Scientist: A lysine on one of the target's strands meets our nanobody through both its backbone and its side chain. The target is an antibiotic biosynthesis monooxygenase from Bacillales.

Target sequence: MESIVITAILKPKENMADQLLTELNKVLEASRAEAGCLNYVLHQSIEDDTFVLHETWKDKGALESHVASQHYQEYRANTADLVARREVFKLKTV

Starting nanobody: QVQLVESGGGLVQAGDSLRLSCAASGRTDDVLVSGWFRQALGKEREFVAVIIWSSGDAYYTDSVKGRFTISRDNAKNTVYLQMNSLKPEDTAVYYCAREQFVSSPSGYVDRLRYYWGQGTQVTVSS

In silico complex, binder last:
């Protein structure tokens, strides 16, 4: 089974960075506890408020279980109004 | 783009059943999950149910377990919520949600997109 590499880039709305970070830390803790989570790392840009998640999931089933989890679904609902731009890329290693 | 259209809401009495439908149109390939949230007046939107598209495995918030059933029809790109034994506390606007990969215009980078419907009102009288 090939692992799935995800990069998510989240630009918070003006003045929402602290609230967004709070929600990201919650989902980070829960996501790292999932059996199929191989890596789940949160970064913040040194130049602005942009957040970047680097994720590696064991296989497609692990990614599906993550996205179906209550902690993921609540995270998406709770951050919908905090994020100005969200882009998520499924990646391969070149 | 993907459009989600909910239907099946309405006014019912406590103990009744309703079936909600959510049809997806547009670029509907490579679906990961689809689900339902609800928002009661004056409250935050809350998770209700989600289904993994490939397997049909379903997950529910505790307050609806045993009463609600999520299902999907892959051929129709439609997700359903069968709501049995409805209670006044179930009164809310119900929103369909869907998460899928969508190819970029260039075709080289998959993007993971999350879509919401416009909502359908469910009102349960005592």

What surrounds that lysine?

Colleague: That is Lys90, numbering each chain sequentially. Binder CDR3 runs along its strand, while CDR1, CDR2 and framework residues cover the helical stretch from Glu64 to Ala77. All structures and outcomes here are computed, with no experimental confirmation.

Scientist: What does binder Ile52 to Arg do in CDR2?

Colleague: It is predicted to diminish binding sharply. Ile52 packs against the target's Glu64 and Ala68. Arginine gives up Ala68 but forms a salt bridge to Glu64 and hydrogen bonds to Ser65 and the Gly61 backbone, while binder Phe47 loses target Gln70. Such attractive new contacts hardly explain the drop. The starting design remains the incumbent, our running best.

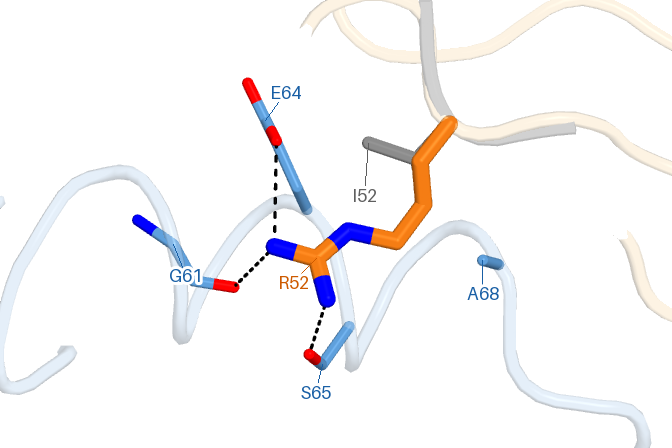
Ile52 to Arg beside Gly61, Glu64, Ser65 and Ala68, with the old side chain gray, the new one orange and target residues blue. In every panel, a dashed line is a polar contact in that particular model; the discussion ignores those that don't recur across predictions.

Scientist: And Phe101 to Glu, in CDR3?

Colleague: Computed binding goes down. The ring lies against target Leu63 and Lys90. Glutamate leaves Leu63 and pairs with Lys90, while binder Asp110 loses its own salt bridge there. The two acids may compete for one lysine.

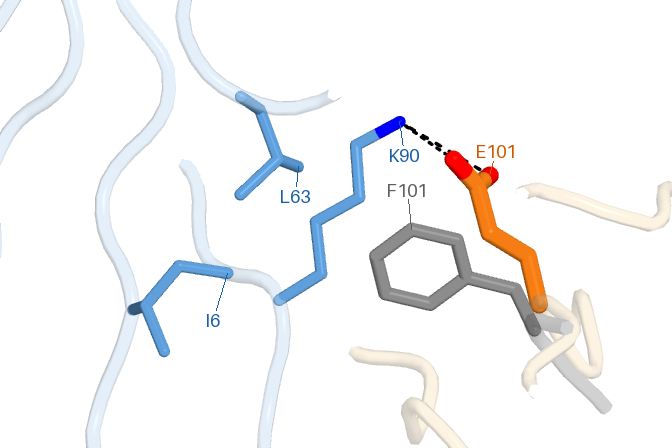
Phe101 to Glu near target Ile6, Leu63 and Lys90.

Scientist: Take Asp30 to Lys and Leu32 to Tyr in CDR1, with Leu112 to Val in CDR3.

Colleague: That mutant is predicted to bind far more weakly, and it has no reliable placement on the target. In the incumbent, Asp30 has no lasting partner, Leu32 grazes the helix, and Leu112 pairs its backbone with target Val88. No single edit can be blamed.

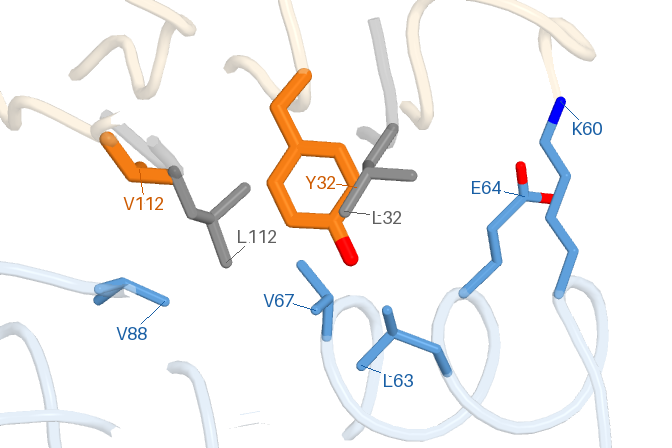
Leu112 to Val and Leu32 to Tyr, with target Lys60, Leu63, Glu64, Val67 and Val88.

Scientist: What about Asp30 to Gln alone?

Colleague: Predicted binding is essentially unchanged. Neither side chain holds a steady contact, so the charge seems dispensable in this setting. Asp30 stays.

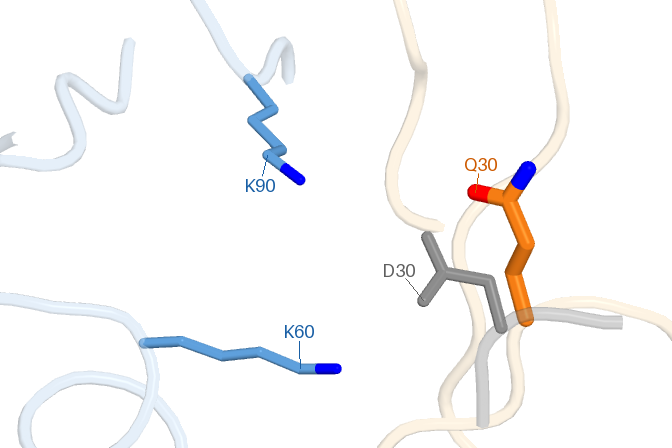
Asp30 to Gln with target Lys60 and Lys90.

Scientist: Suppose CDR3 takes Gly107 to Ala, Asp110 to Ser and Arg111 to Leu.

Colleague: Together they are expected to hurt. Asp110 holds target Lys90 by a backbone hydrogen bond and a salt bridge, whereas serine only skims the strand. Leu111 settles against target Phe89, and position 107 has no steady partner either way. Losing the hold on Lys90 is a plausible cause, though that edit isn't isolated.

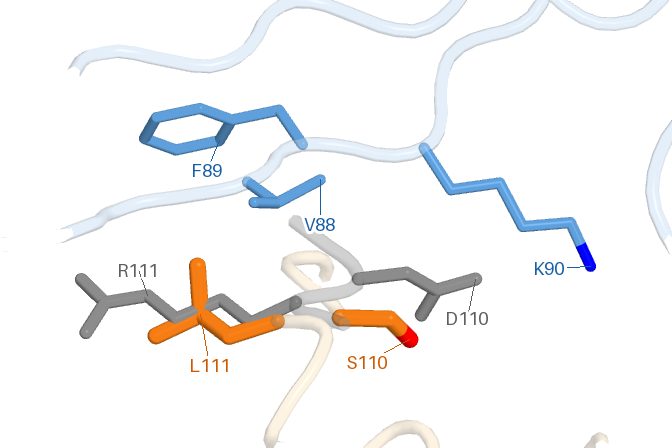
Asp110 to Ser and Arg111 to Leu along target Val88, Phe89 and Lys90.

Scientist: How does Val33 to Glu fare in CDR1?

Colleague: It is predicted to weaken binding severely, leaving the nanobody's position uncertain. Valine rests on the target's Val67 and Ala68. Burying a carboxylate against that nonpolar patch would probably cost water contacts with no charge partner in return.

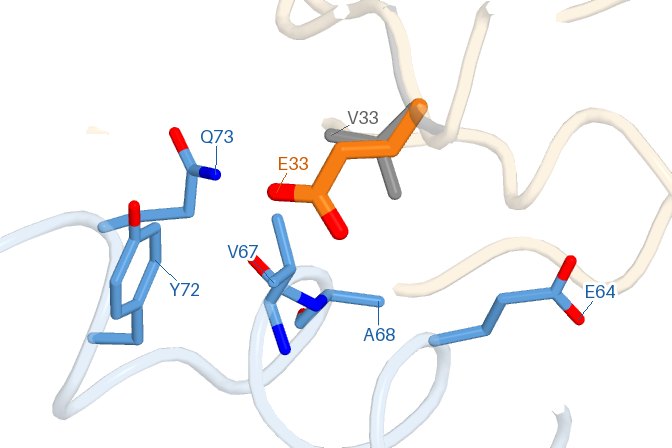
Val33 to Glu laid onto the earlier design's pose, near target Glu64, Val67, Ala68, Tyr72 and Gln73.

Scientist: And Arg111 to Trp?

Colleague: Computed binding falls. Arginine only brushes target Val88 and Phe89, while tryptophan packs against Phe89. The contacts leave the loss unexplained, but added packing need not mean a better interface.

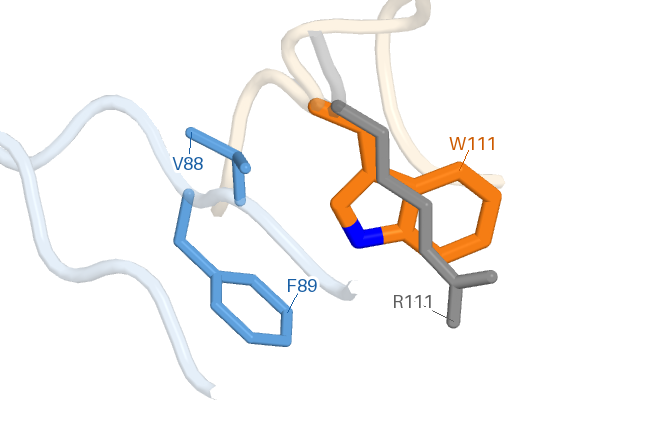
Arg111 to Trp beside target Val88 and Phe89.

Scientist: Consider one edit per loop: Val33 to Arg, Tyr59 to Trp and Val109 to Phe.

Colleague: The mutant is predicted to bind more weakly. Arg33 hydrogen bonds to target Gln73 but sits near the like charge of Arg76. Trp59 trades target Ala68 for Gln70 and Gln73, and Phe109 reaches beyond Phe89 to Leu91. The nanobody shifts, and its framework Phe37 loses target Gln73 and Ala77. The combined bulk may disturb the fit.

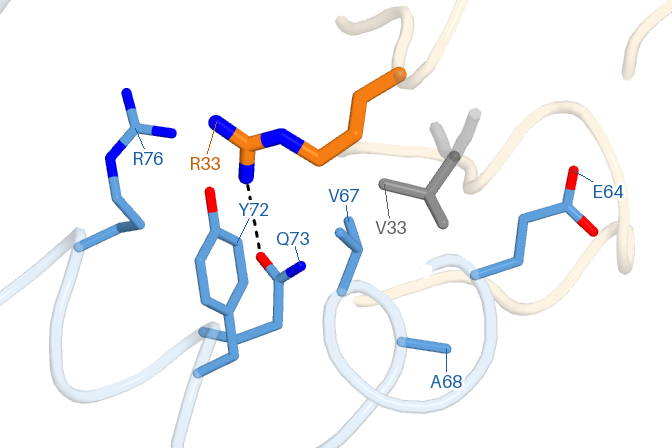
Val33 to Arg among target Glu64, Val67, Ala68, Tyr72, Gln73 and Arg76.

Scientist: What of Tyr59 to Phe, Glu99 to Asp and Phe101 to Tyr?

Colleague: They are predicted to diminish binding. Phe59 still meets target Ala68. The shorter Asp99 keeps the salt bridge to Arg76 but loses Tyr72, which glutamate packs against and hydrogen bonds to. Tyr101 leaves Leu63 and scarcely reaches Lys90, and binder Asp110 loses its salt bridge. Any of these losses could contribute.

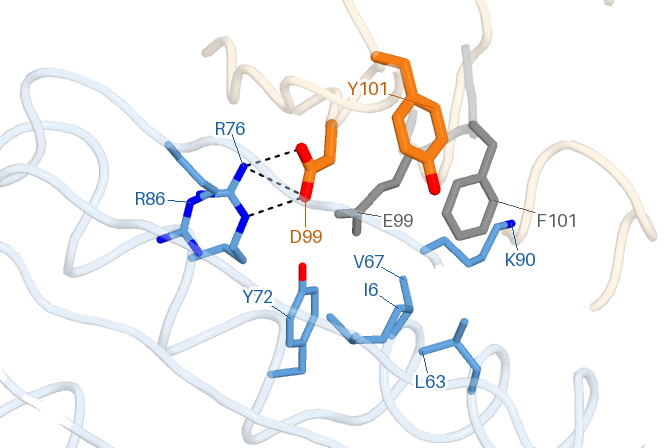
Glu99 to Asp and Phe101 to Tyr, with target Ile6, Leu63, Val67, Tyr72, Arg76, Arg86 and Lys90.

Scientist: And Leu112 to Val by itself?

Colleague: Computed binding goes up, making this the new incumbent. Both residues pack against target Val88 and share a backbone hydrogen bond with it, so the contacts show no cause. Valine branches close to the backbone and favors extended strands, which may steady the pairing. The earlier triple mutant therefore probably suffers from its CDR1 edits.

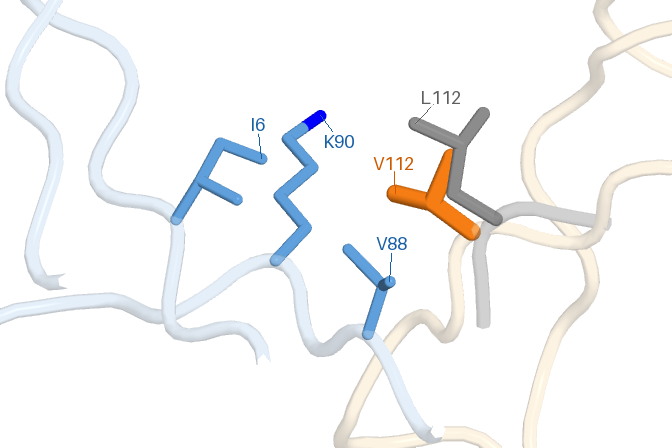
Leu112 to Val with target Ile6, Val88 and Lys90.

Scientist: On that background, what does Phe101 to Ile do?

Colleague: It is predicted to boost binding, and it is carried forward with Val112. Isoleucine gives up target Leu63 but still lies against Lys90. A compact nonpolar group may fit better beside the lysine's hydrocarbon stem.

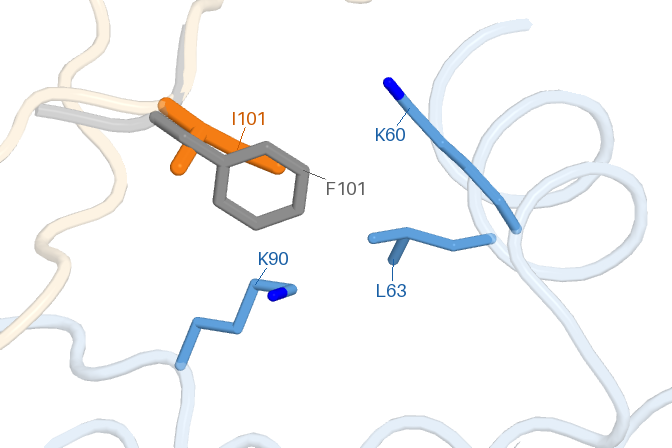
Phe101 to Ile near target Lys60, Leu63 and Lys90.

Scientist: Then Ile101 to Leu?

Colleague: That is expected to hurt a great deal, so isoleucine stays. Leucine also touches Lys90, but binder Asp110 loses its salt bridge there. In CDR1, Leu32 loses target Leu63, and Asp30 loses a salt bridge that the incumbent makes to target Lys60. These side chains are isomers, so the position of the branch appears to matter more than size.

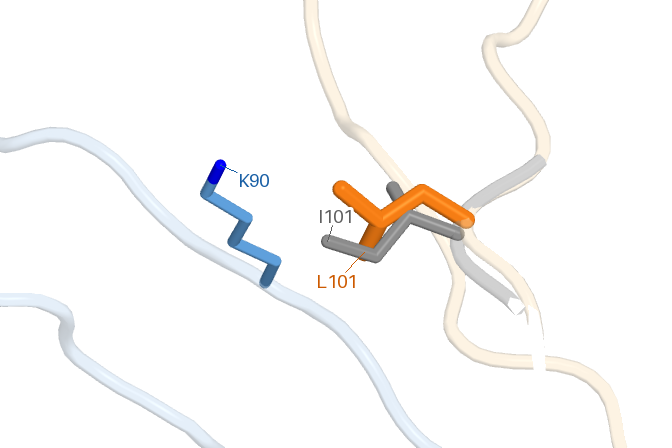
Ile101 to Leu beside target Lys90.

Scientist: What if Ile52 to Arg comes with Tyr59 to Thr and Tyr114 to Phe?

Colleague: The combination is predicted to strengthen binding, and all three join the incumbent. Arg52 again engages target Gly61, Glu64 and Ser65. Thr59 only grazes Ala68, where tyrosine packs, and CDR3's Phe114 keeps target Arg76 while dropping the hydrogen bond to Gln73. Arginine makes the same contacts as in the unfavorable single mutant, so its value seems to depend on the companion edits or the altered CDR3. None can take sole credit.

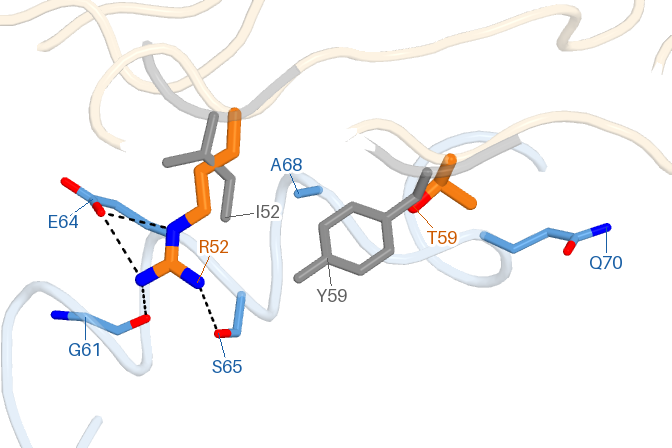
Ile52 to Arg and Tyr59 to Thr, with target Gly61, Glu64, Ser65, Ala68 and Gln70.

Scientist: Nearby in CDR2, how about Ser54 to Asp?

Colleague: Computed binding goes down steeply. Serine hydrogen bonds to target Glu64, and aspartate replaces that bond with a neighboring negative charge. Repulsion is the likely reason.

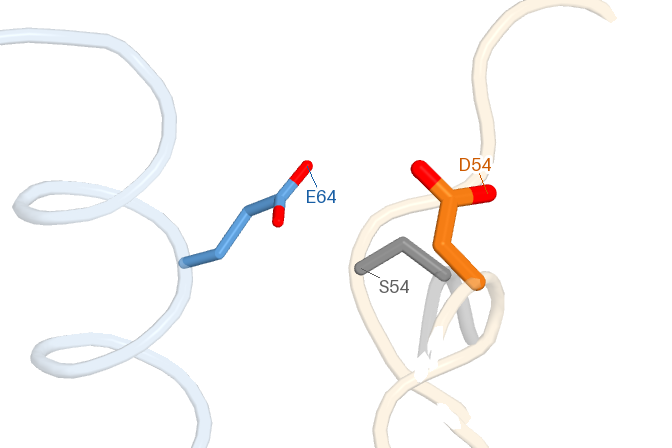
Ser54 to Asp beside target Glu64.

Scientist: And Arg111 to Tyr?

Colleague: Predicted binding holds about level. In the incumbent, arginine already packs against target Phe89, and tyrosine does likewise. Arg111 is retained.

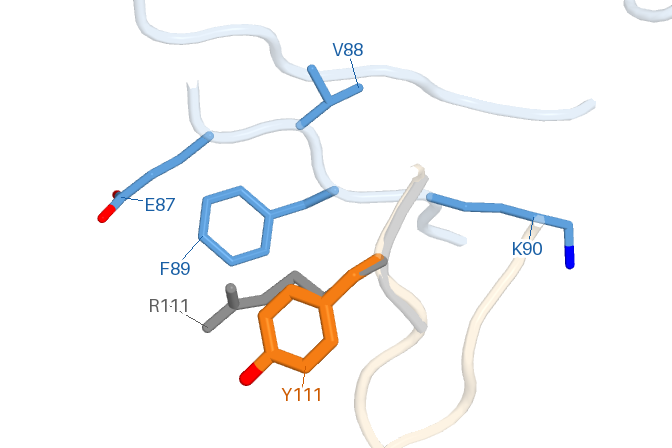
Arg111 to Tyr along target Glu87, Val88, Phe89 and Lys90.

Scientist: Take Val50 to Thr in CDR2, with Arg113 to Lys and Phe114 to Trp.

Colleague: This mutant is predicted to bind much more weakly, with no dependable docked arrangement. In the incumbent, Val50 contacts target Ala68 and Gln73, Phe114 leans on Arg76, and Arg113 has no steady partner. A buried hydroxyl or an oversized ring could be responsible, but the edits can't be separated.

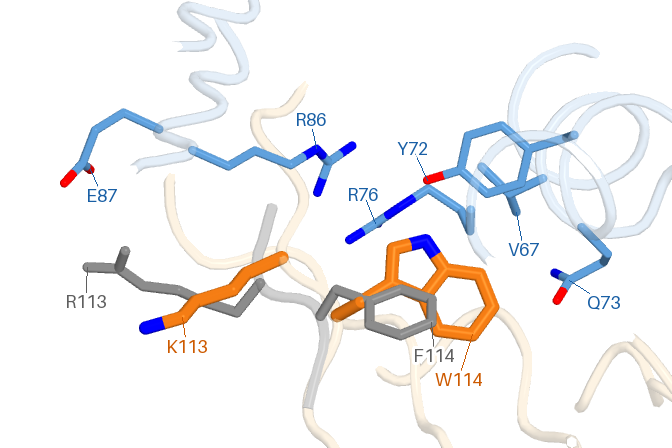
Phe114 to Trp and Arg113 to Lys laid onto the earlier design's pose, with target Val67, Tyr72, Gln73, Arg76, Arg86 and Glu87.

Scientist: What about Val109 to Thr, Asp110 to Glu and Arg111 to Glu?

Colleague: Computed binding barely moves, and the incumbent stands. Position 109 swaps target Phe89 for Leu91, Glu111 still packs on Phe89, and Glu110 preserves both the backbone bond and the salt bridge to Lys90. This stretch may tolerate polar edits while that hold survives.

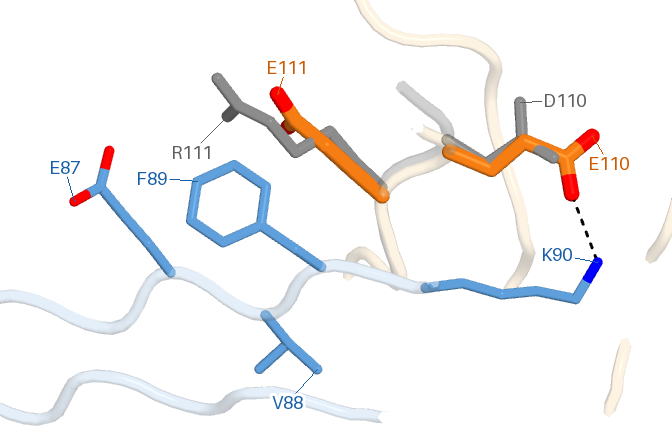
Asp110 to Glu and Arg111 to Glu along target Glu87, Val88, Phe89 and Lys90.

Scientist: And Glu99 to Tyr?

Colleague: It is predicted to weaken binding greatly. In the incumbent, glutamate hydrogen bonds to target Tyr72 and forms a salt bridge with Arg86. Tyrosine loses both, though it packs among Val67, Tyr72, Gln73 and Arg76 and hydrogen bonds to Gln73. Broader contact apparently cannot replace a well-placed acid.

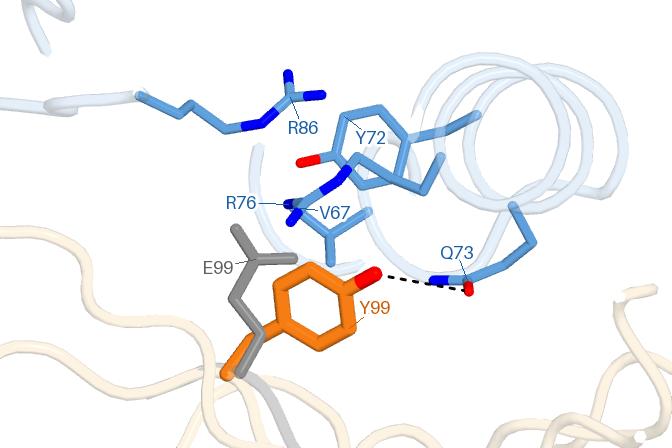
Glu99 to Tyr among target Val67, Tyr72, Gln73, Arg76 and Arg86.

Scientist: Which design comes out best overall?

Colleague: The one carrying Ile52 to Arg, Tyr59 to Thr, Phe101 to Ile, Leu112 to Val and Tyr114 to Phe. It is predicted to bind far more tightly than the start, with a confidently modelled interface.

Final nanobody: QVQLVESGGGLVQAGDSLRLSCAASGRTDDVLVSGWFRQALGKEREFVAVIRWSSGDATYTDSVKGRFTISRDNAKNTVYLQMNSLKPEDTAVYYCAREQIVSSPSGYVDRVRFYWGQGTQVTVSS

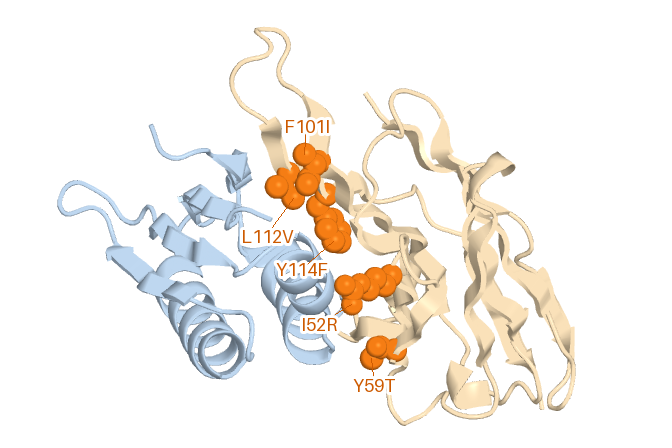
The whole final complex, with the target pale blue, the binder pale orange and side chains that differ from the start as orange spheres.

Scientist: So what does this target want from a binder?

Colleague: Along the target's strand, the predictions favor backbone pairing with Val88 and Lys90, using valine at binder 112 and an acid at 110, with isoleucine at 101 against the lysine. Binder Glu99 suits the target's Tyr72 and nearby arginines.

On the helical face, they favor keeping small nonpolar Val33 and Val50 over target Val67 and Ala68, and aromatic Phe37, Phe47 and Phe114 along the stretch from Gln70 to Ala77. Target Glu64 suits a neutral hydrogen bond donor at binder 54, while Arg52 is favored only in the company of the other retained edits.

They disfavor acids at binder 33, 54 and 101, leucine at 101, tyrosine at 99 and tryptophan at 111, even where the new side chain adds contacts.